# Interface variants of a minibinder against a Runella DNA polymerase beta domain protein

The target was the DNA polymerase beta domain protein region from Runella.

Target sequence: MSHRAIPSELKSLLADLKKGLLELYGERLHQVILFGSYARGEQREESDVDVLVVLNDDSVRGMSEINTLVNLSDALYWKYNKTVSAKAASLSRFNLKLPLYQNVREDGIPV

Starting binder sequence: SLKKRIKKFVSKESKILEKLIDTFKRERKKFSDDTKKIIEFLIEELKGMMNLALALITDKTLSERMKEDKFRFYASNIRKISKELKELIAQ

Backbone model:
């Protein structure tokens, strides 16, 4: 994980996001990780806020879960004028030695 | 139009997935049982998300704004899951 601090402009957005994810997933939520350009300090004004949602199990995502995530992302867009790009993955998948996950482990900032 | 964007996006991603499935089938023996299970799960997740995106085209209950929001969400996830699948198969 990166030792960078959460970008100050994202603190309120990420707090709201984490609250929504805790409400949705409860104890299934292992970790929320900011990654991508914002985590590297390379963002532009139009950059997506890339977030990995790490879950403790490999449960199948249902329509209700997907709709809640879309509504959460939409609410954050209207409140903060930023597009949140959230992807879920199980802890076991996150631990694979794939470039995608290695980059998150190297550059990601825990939320 | 949103309909055209959805059709174009899903067509492109479906062709990518078809190539990945073909590679998986040809090289099946190189993968452990655990890896095959993950690959099969990701394939089904991609198919499911693509079907959800296509269903937006004929949905009569959603505003155009909500269809756009859902499409952006599905597309972002499809791209990332496809990347994960590519990396896993390329190992």
């Amino acid at each position: 994980m990166s030792h960078r601090a959460i970008p100050s402009e994202l603190k309120s957005l990420l707090a709201d996001l984490k609250k929504g994810l805790l409400e949705l997933y409860g104890e299934r939520l292992h970790q929320v990780i900011l990654f991508g350009s914002y985590a590297r300090g390379e963002q532009r004004e139009e950059s997506d806020v890339d977030v990995l949602v790490v879950l403790n199990d490999d449960s199948v995502r249902g329509m209700s879960e997907i709709n809640t995530l879309v509504n959460l992302s939409d609410a954050l867009y209207w409140k903060y004028n930023k597009t949140v790009s959230a992807k879920a993955a199980s802890l076991s998948r996150f631990n694979l030695k794939l470039p995608l996950y290695q980059n998150v482990r190297e550059d990601g900032i825990p939320v | 139009s949103l309909k055209k964007r959805i059709k174009k996006f899903v067509s492109k991603e479906s062709k990518i997935l078809e190539k990945l499935i073909d590679t998986f089938k040809r090289e099946r023996k190189k993968f452990s049982d655990d890896t095959k299970k993950i690959i099969e799960f990701l394939i089904e997740e991609l198919k499911g998300m693509m079907n959800l995106a296509l269903a937006l085209i004929t949905d009569k209950t959603l505003s155009e704004r909500m269809k756009e929001d859902k499409f952006r969400f599905y597309a972002s996830n499809i791209r990332k899951i496809s990347k994960e699948l590519k990396e896993l198969i390329a190992q």

Nothing was measured experimentally; all structures and effects on binding are computed predictions.

## The end of binder helix 3 and the middle of helix 2

The Leu88Tyr variant was predicted to bind far worse than the starting design, which remained the reference (the best design so far). Binder Leu88, near the end of helix 3, had rested against target Leu98. With tyrosine there, the binder could not be placed reliably, so no new contacts could be read. The large, polar-tipped ring may have fitted poorly into a contact between leucines.

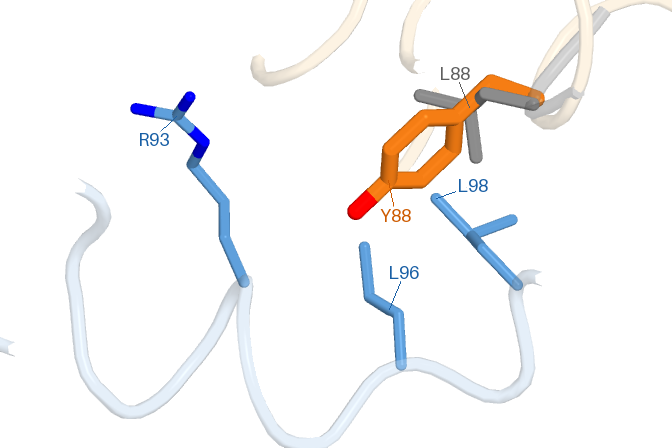
Leu88Tyr laid onto the reference pose, with the old side chain in gray, the new one in orange and target Arg93, Leu96 and Leu98 in blue. Dashes in these pictures mark polar contacts in a single prediction; only those that persist from model to model count as bonds in the text.

With Leu88Phe, the modelled complex was far less stable, and the edit was dropped. The contact with target Leu98 again gave way to an uncertain binding mode. Phenylalanine lacks the hydroxyl of tyrosine, which suggested that ring size or shape was the difficulty, more than polarity.

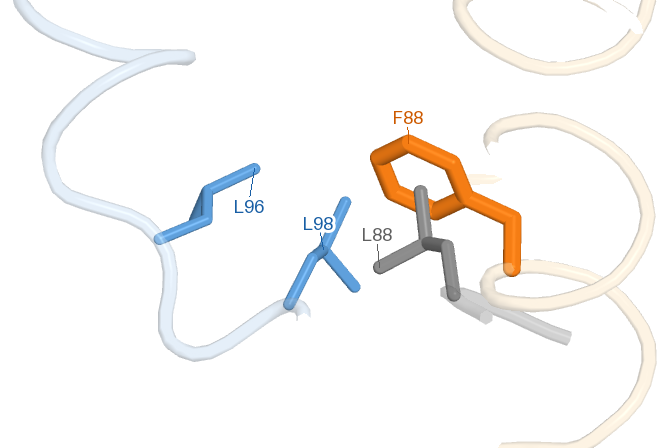
Leu88Phe beside target Leu96 and Leu98.

As a result of Glu45Asp, predicted affinity increased, and this variant became the reference. Binder Glu45, in helix 2, had formed salt bridges with target Arg61 and Arg93; aspartate kept only the bridge to Arg61. Shorter by a methylene group, it may have held the same charge in place with less loss of flexibility, although the contacts alone did not explain the gain.

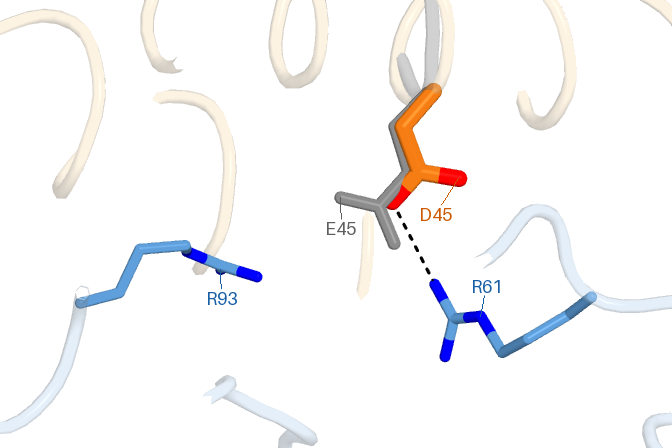
Glu45Asp with target Arg61 and Arg93.

The Leu88Lys variant was expected to bind far worse than the new reference and was not kept. A long, charged side chain replaced the leucine that lay against target Leu98, and no dependable arrangement of the complex emerged. Together with the aromatic edits, this pointed to a need for a compact hydrophobic residue at binder position 88.

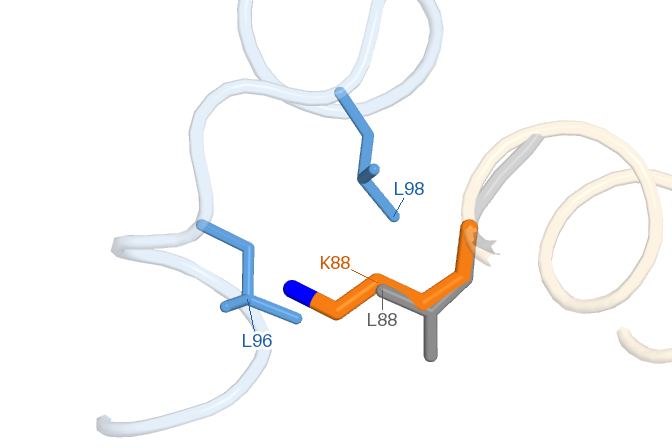
Lys88 of the Leu88Lys variant laid onto the reference pose, near target Leu96 and Leu98.

## The target-facing sides of binder helices 2 and 3

When the binder acquired Ile38Gln + Phe73Glu, the computed complex was far less stable, and neither edit was retained. Binder Ile38, in helix 2, had leaned on target Arg93, while binder Phe73, in helix 3, had covered target Ile66, Leu69 and Val70. The position of the variant on the target was uncertain. Burying a carboxylate against that hydrophobic helical patch would plausibly be costly, but the effects of the edits could not be separated.

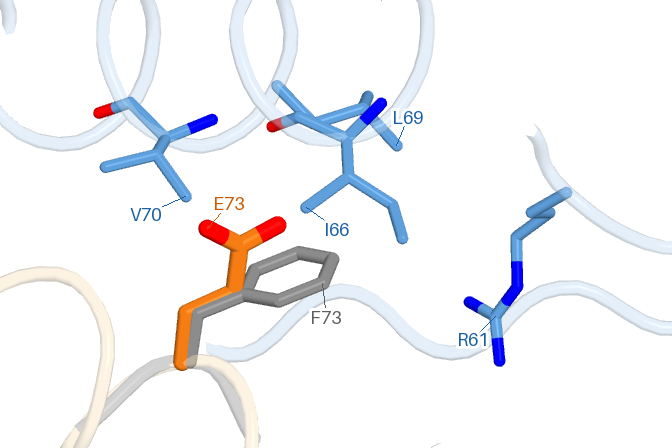
Phe73Glu laid onto the reference pose, with target Arg61, Ile66, Leu69 and Val70.

Ile81Tyr raised the predicted affinity and was carried forward with Glu45Asp. Binder Ile81, in helix 3, had only grazed target Arg61 and Lys87. Tyrosine lay against target Gly62 and Lys87 and hydrogen-bonded to the backbone of target Ala88. Elsewhere, binder Asp45 gained packing against target Arg61, and binder Met66 and Lys70 against target Asp74. The aromatic ring probably filled space that isoleucine could not reach; the contribution of its hydroxyl was not isolated.

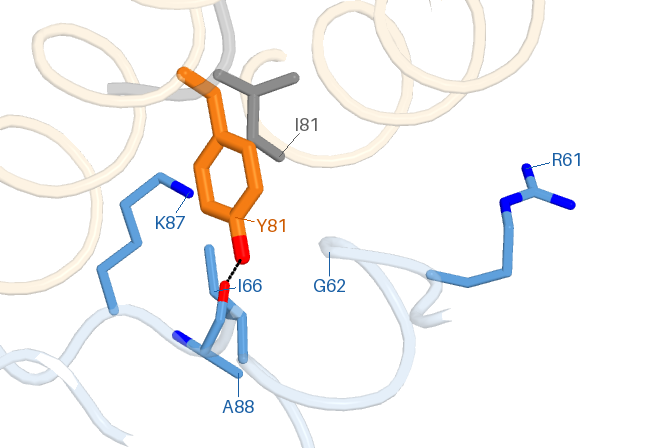
Ile81Tyr among target Arg61, Gly62, Ile66, Lys87 and Ala88.

The Gly48Leu variant bound worse in the prediction and was set aside. Binder Gly48, in helix 2, had made marginal contact with target Met63. Leucine engaged that methionine directly, but binder Asp45 and Met49 lost their packing against it, and Asp45 also lost a hydrogen bond to its backbone. The added bulk appeared to displace neighbours from a residue they already held.

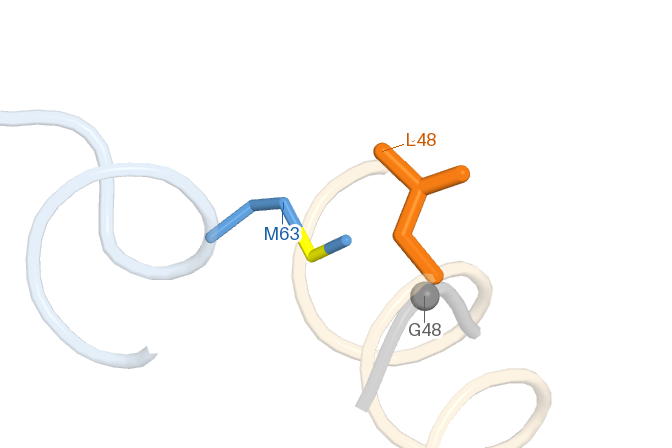
Gly48Leu next to target Met63.

With Ile38Tyr, the complex was predicted to be far less stable, so the reference stood. Isoleucine had contacted target Arg93, whereas tyrosine also reached target Leu98 and Tyr101, and the binder shifted on the target. Binder Phe41 moved from target Arg61 to Arg93, and binder Asp45 lost its packing and salt bridge with Arg61. New contacts from binder Lys70 to target Val70 and from binder Arg72 to target Asp74 did not compensate. The ring seemed to fit only by drawing helix 2 away from target Arg61.

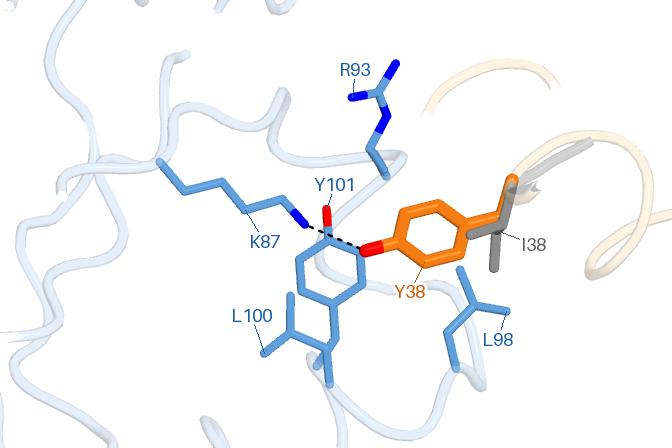
Ile38Tyr with the earlier binder laid onto the new pose, showing target Lys87, Arg93, Leu98, Leu100 and Tyr101.

## The target surface from Arg61 to Tyr77

Predicted affinity held after Lys70Leu, and the reference was unchanged. Binder Lys70, in helix 3, had lain against target Asp74 and formed a salt bridge with it. Leucine merely brushed target Val70, and binder Glu84 lost its packing against target Arg93. The salt bridge apparently contributed little, as is common for ion pairs that compete with water.

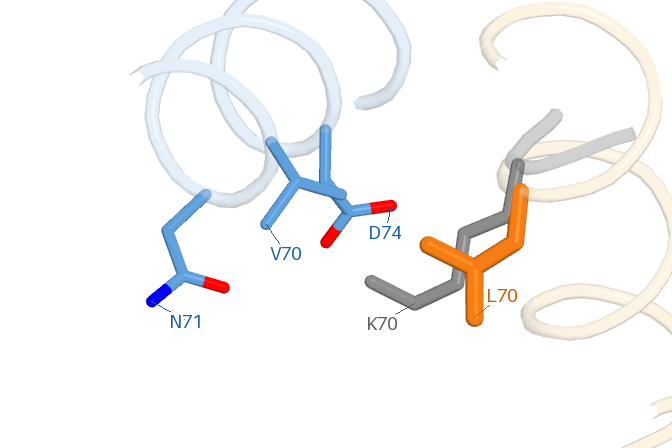
Lys70Leu with target Val70, Asn71 and Asp74.

The Glu44Asn variant was computed to bind about as well as the reference and was not adopted. Binder Glu44, in helix 2, had paired with the charge of target Arg61, which the shorter, neutral asparagine scarcely reached. Other contacts were exchanged: binder Arg72 gained a hydrogen bond to target Tyr77, for example, while binder Asp45 lost its bond to the backbone of target Met63. A charge at position 44 seemed dispensable, perhaps because Asp45 already paired with the same arginine.

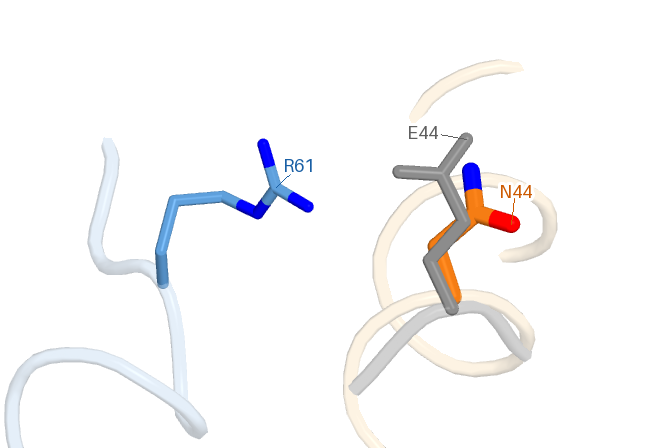
Glu44Asn beside target Arg61.

With Asp69Trp + Asn77His, both in helix 3, the modelled complex was about as stable as before, and the pair was not carried forward. Binder Asp69 had touched target Tyr77 while sitting near the like charge of target Asp74. Tryptophan removed that repulsion and spread over target Val70, Ser73, Asp74 and Tyr77. At binder position 77, histidine preserved the contact with target Ile66 and the hydrogen bond to the backbone of target Ala86, and also met target Ser85. Losses elsewhere, including the hold of binder Lys70 on target Asp74, may have offset the gains, or the edits may have offset each other.

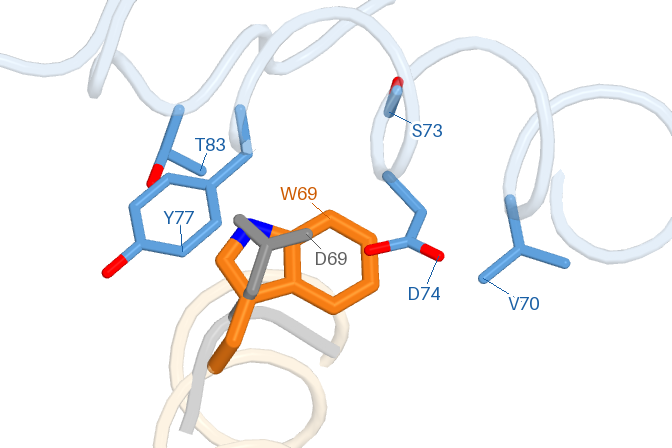
Asp69Trp with target Val70, Ser73, Asp74, Tyr77 and Thr83.

Leu52Phe left the expected affinity about level and was not retained. Binder Leu52, in helix 2, had rested on target Met63, and phenylalanine extended the contact to target Ile66 and Asn67. However, binder Met66 and Lys70 lost their packing against target Asp74, with Lys70 now meeting target Val70, and binder Asp45 lost its hydrogen bond to the target Met63 backbone. The larger side chain appeared to redistribute contacts without net benefit.

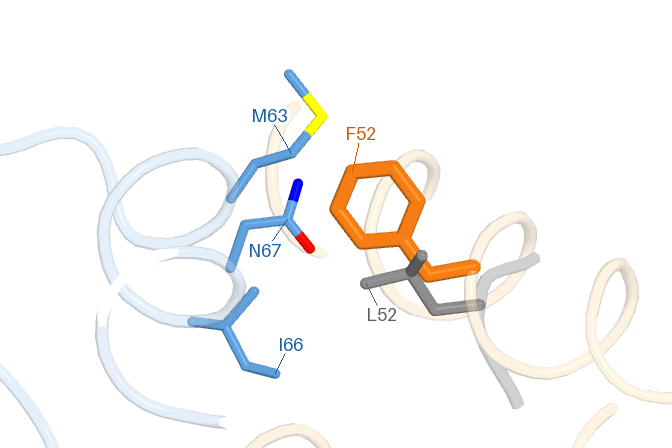
Binder edit Leu52Phe near target Met63, Ile66 and Asn67.

## The target strands and their neighbouring loops

The Asp69His + Lys80Phe variant was predicted to bind better and became the reference. At binder position 69, histidine replaced the repulsion from target Asp74 with hydrogen bonds to target Asp74 and Thr83, and also lay against target Ser73 and Tyr77. Further along helix 3, binder Lys80 had contacted target Phe35 and Lys87, with a salt bridge to target Asp50 and a hydrogen bond to target Ser85. Phenylalanine gave up those polar bonds and settled among target Phe35, Leu52, Lys87, Leu100 and Tyr101.

Both edits were chemically plausible: one gave an acid a hydrogen-bonding partner, and the other put a ring in largely hydrophobic surroundings. Binder Arg65 and Met66 also gained contacts with target Tyr77, while binder Asp45 and Lys70 lost some of theirs. Neither edit was tried alone, so the improvement belonged to the pair.

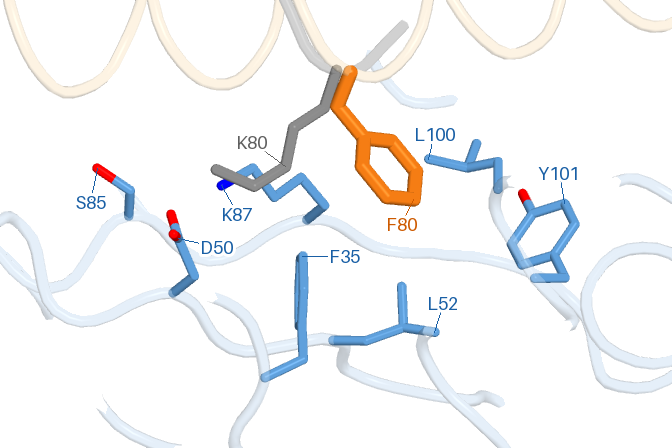
Lys80Phe among target Phe35, Asp50, Leu52, Ser85, Lys87, Leu100 and Tyr101.

When the binder acquired Leu42Ala + Arg72Met, the computed stability stayed about the same, and the reference was kept. Binder Leu42, in helix 2, had only skimmed target Arg93, and alanine made no persistent contact. Binder Arg72, in helix 3, had formed a salt bridge with target Asp48 and a hydrogen bond to the backbone of target Glu46; methionine instead lay against target Asp48 and Thr83. Target Arg93 lost packing from binder Ile38 and gained it from binder Glu84. The polar bonds to this acidic target loop seemed replaceable.

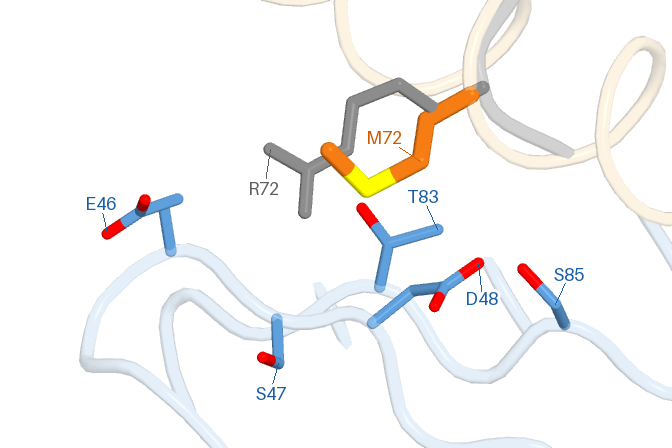
Arg72Met with target Glu46, Ser47, Asp48, Thr83 and Ser85.

Modelled affinity held with Phe41Leu + Arg72Asp, which was not adopted. At binder position 41, in helix 2, leucine maintained the contact that phenylalanine had made with target Arg61. Aspartate at binder position 72 lost the bonds of the arginine and placed a negative charge near target Asp48. The contacts did not explain why this reversal was tolerated, although water around the loop could have screened it.

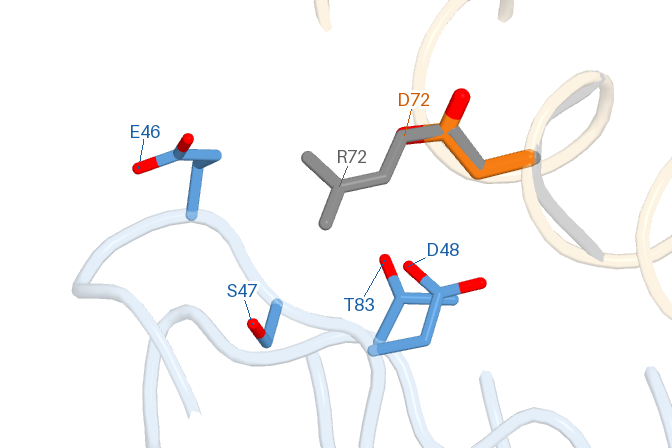
Arg72Asp beside target Glu46, Ser47, Asp48 and Thr83.

The Lys70Arg + Tyr81Phe variant was expected to bind about as well as the reference and did not replace it. Binder Arg70 kept the salt bridge to target Asp74 and added contact with target Val70. Binder Phe81 rested on target Lys87, whereas tyrosine had touched target Gly62 and hydrogen-bonded to the backbone of target Ala88. This suggested that the ring mattered more than the hydroxyl, though the arginine could have masked a small loss.

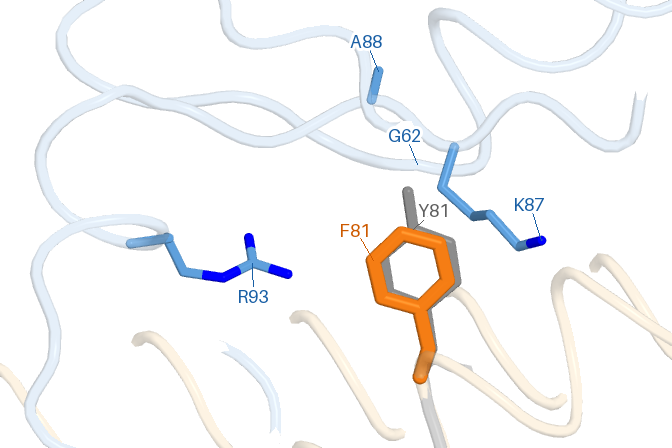
Tyr81Phe with target Gly62, Lys87, Ala88 and Arg93.

With Asn77Gln, the predicted complex was about as stable as before, and asparagine was retained. Both amides touched target Ile66 and hydrogen-bonded to the backbone of target Ala86, although binder Phe73 lost contact with target Val84 and Ala86 in the variant. Asparagine, histidine and glutamine all made the same backbone bond, which may explain why binder position 77 tolerated different shapes.

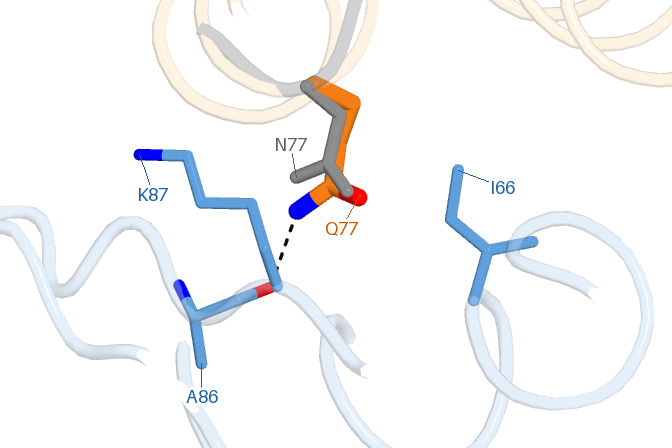
Asn77Gln near target Ile66, Ala86 and Lys87.

After Leu42Phe + Glu44Gln, computed affinity was essentially unchanged, and neither edit was kept. Binder Leu42 and Glu44 had been only in glancing contact with target Arg93 and Arg61, respectively. Phenylalanine now lay against Arg93 and glutamine hydrogen-bonded to Arg61, but binder Ile38 lost its own contact with Arg93. One hydrophobic partner of that arginine may simply have replaced another.

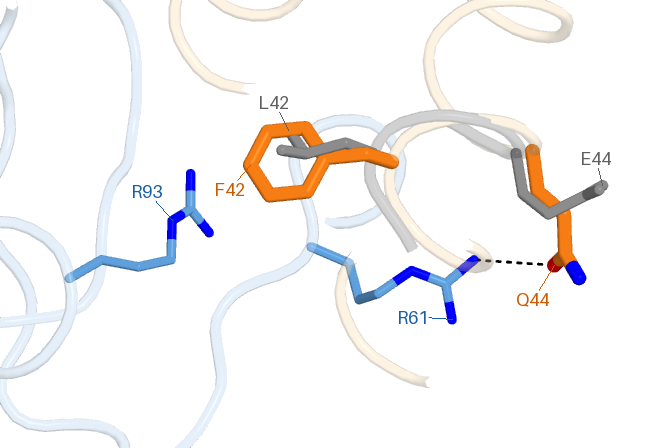
Leu42Phe + Glu44Gln with target Arg61 and Arg93.

The Phe80Tyr variant bound about equally in the prediction, leaving the reference in place. Tyrosine kept the contacts with target Phe35, Leu52, Lys87 and Leu100 but not with Tyr101, and binder Gln91 gained contact with target Leu98. The hydroxyl found no hydrogen-bonding partner on the target, and the site appeared to accept either ring.

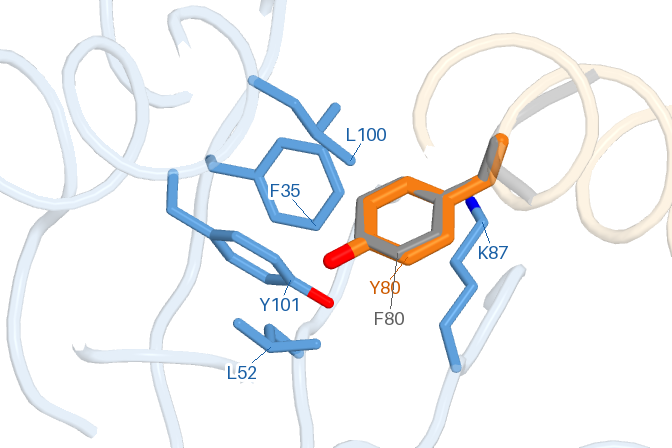
Phe80Tyr among target Phe35, Leu52, Lys87, Leu100 and Tyr101.

## The whole interface

The best design overall carried Glu45Asp + Asp69His + Lys80Phe + Ile81Tyr. It was predicted to bind far better than the starting design, and its interface was modelled with confidence.

Final binder sequence: SLKKRIKKFVSKESKILEKLIDTFKRERKKFSDDTKKIIEFLIEDLKGMMNLALALITDKTLSERMKEHKFRFYASNIRFYSKELKELIAQ

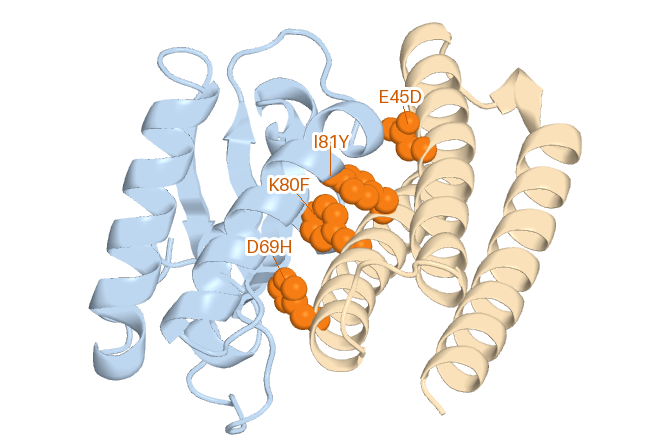
The final complex, with the target in pale blue, the binder in pale orange and the side chains that differ from the start as orange spheres.

The predictions favored a binder whose helix 3 presented a row of rings to the target. Binder Phe73 covered the hydrophobic patch at target Ile66, Leu69 and Val70 and the adjoining strand. Phenylalanine or tyrosine suited binder position 80, against target Phe35, Leu52 and Leu100, and position 81, near target Gly62 and Lys87. Histidine at binder position 69, introduced together with Phe80, supplied hydrogen bonds to target Asp74 and Thr83, and a polar side chain at binder position 77 bonded to the backbone of target Ala86. At the end of the helix, binder Glu84 paired with target Arg93 and Tyr101, and binder Glu87 and Leu88 met the target loop around Leu98. On helix 2, the favored arrangement was a short acid at position 45 facing target Arg61, isoleucine at 38, glycine at 48, and hydrophobic residues at 49 and 52 over target Met63 and Ile66.

The predictions disfavored phenylalanine, tyrosine or lysine at binder position 88, added bulk at 38 or 48, and polar replacement of binder Ile38 and Phe73 together. Binder positions 41, 42, 44, 52, 70 and 72 tolerated the edits tried without a predicted gain, so an extra contact or salt bridge was not in itself a sign of a better design.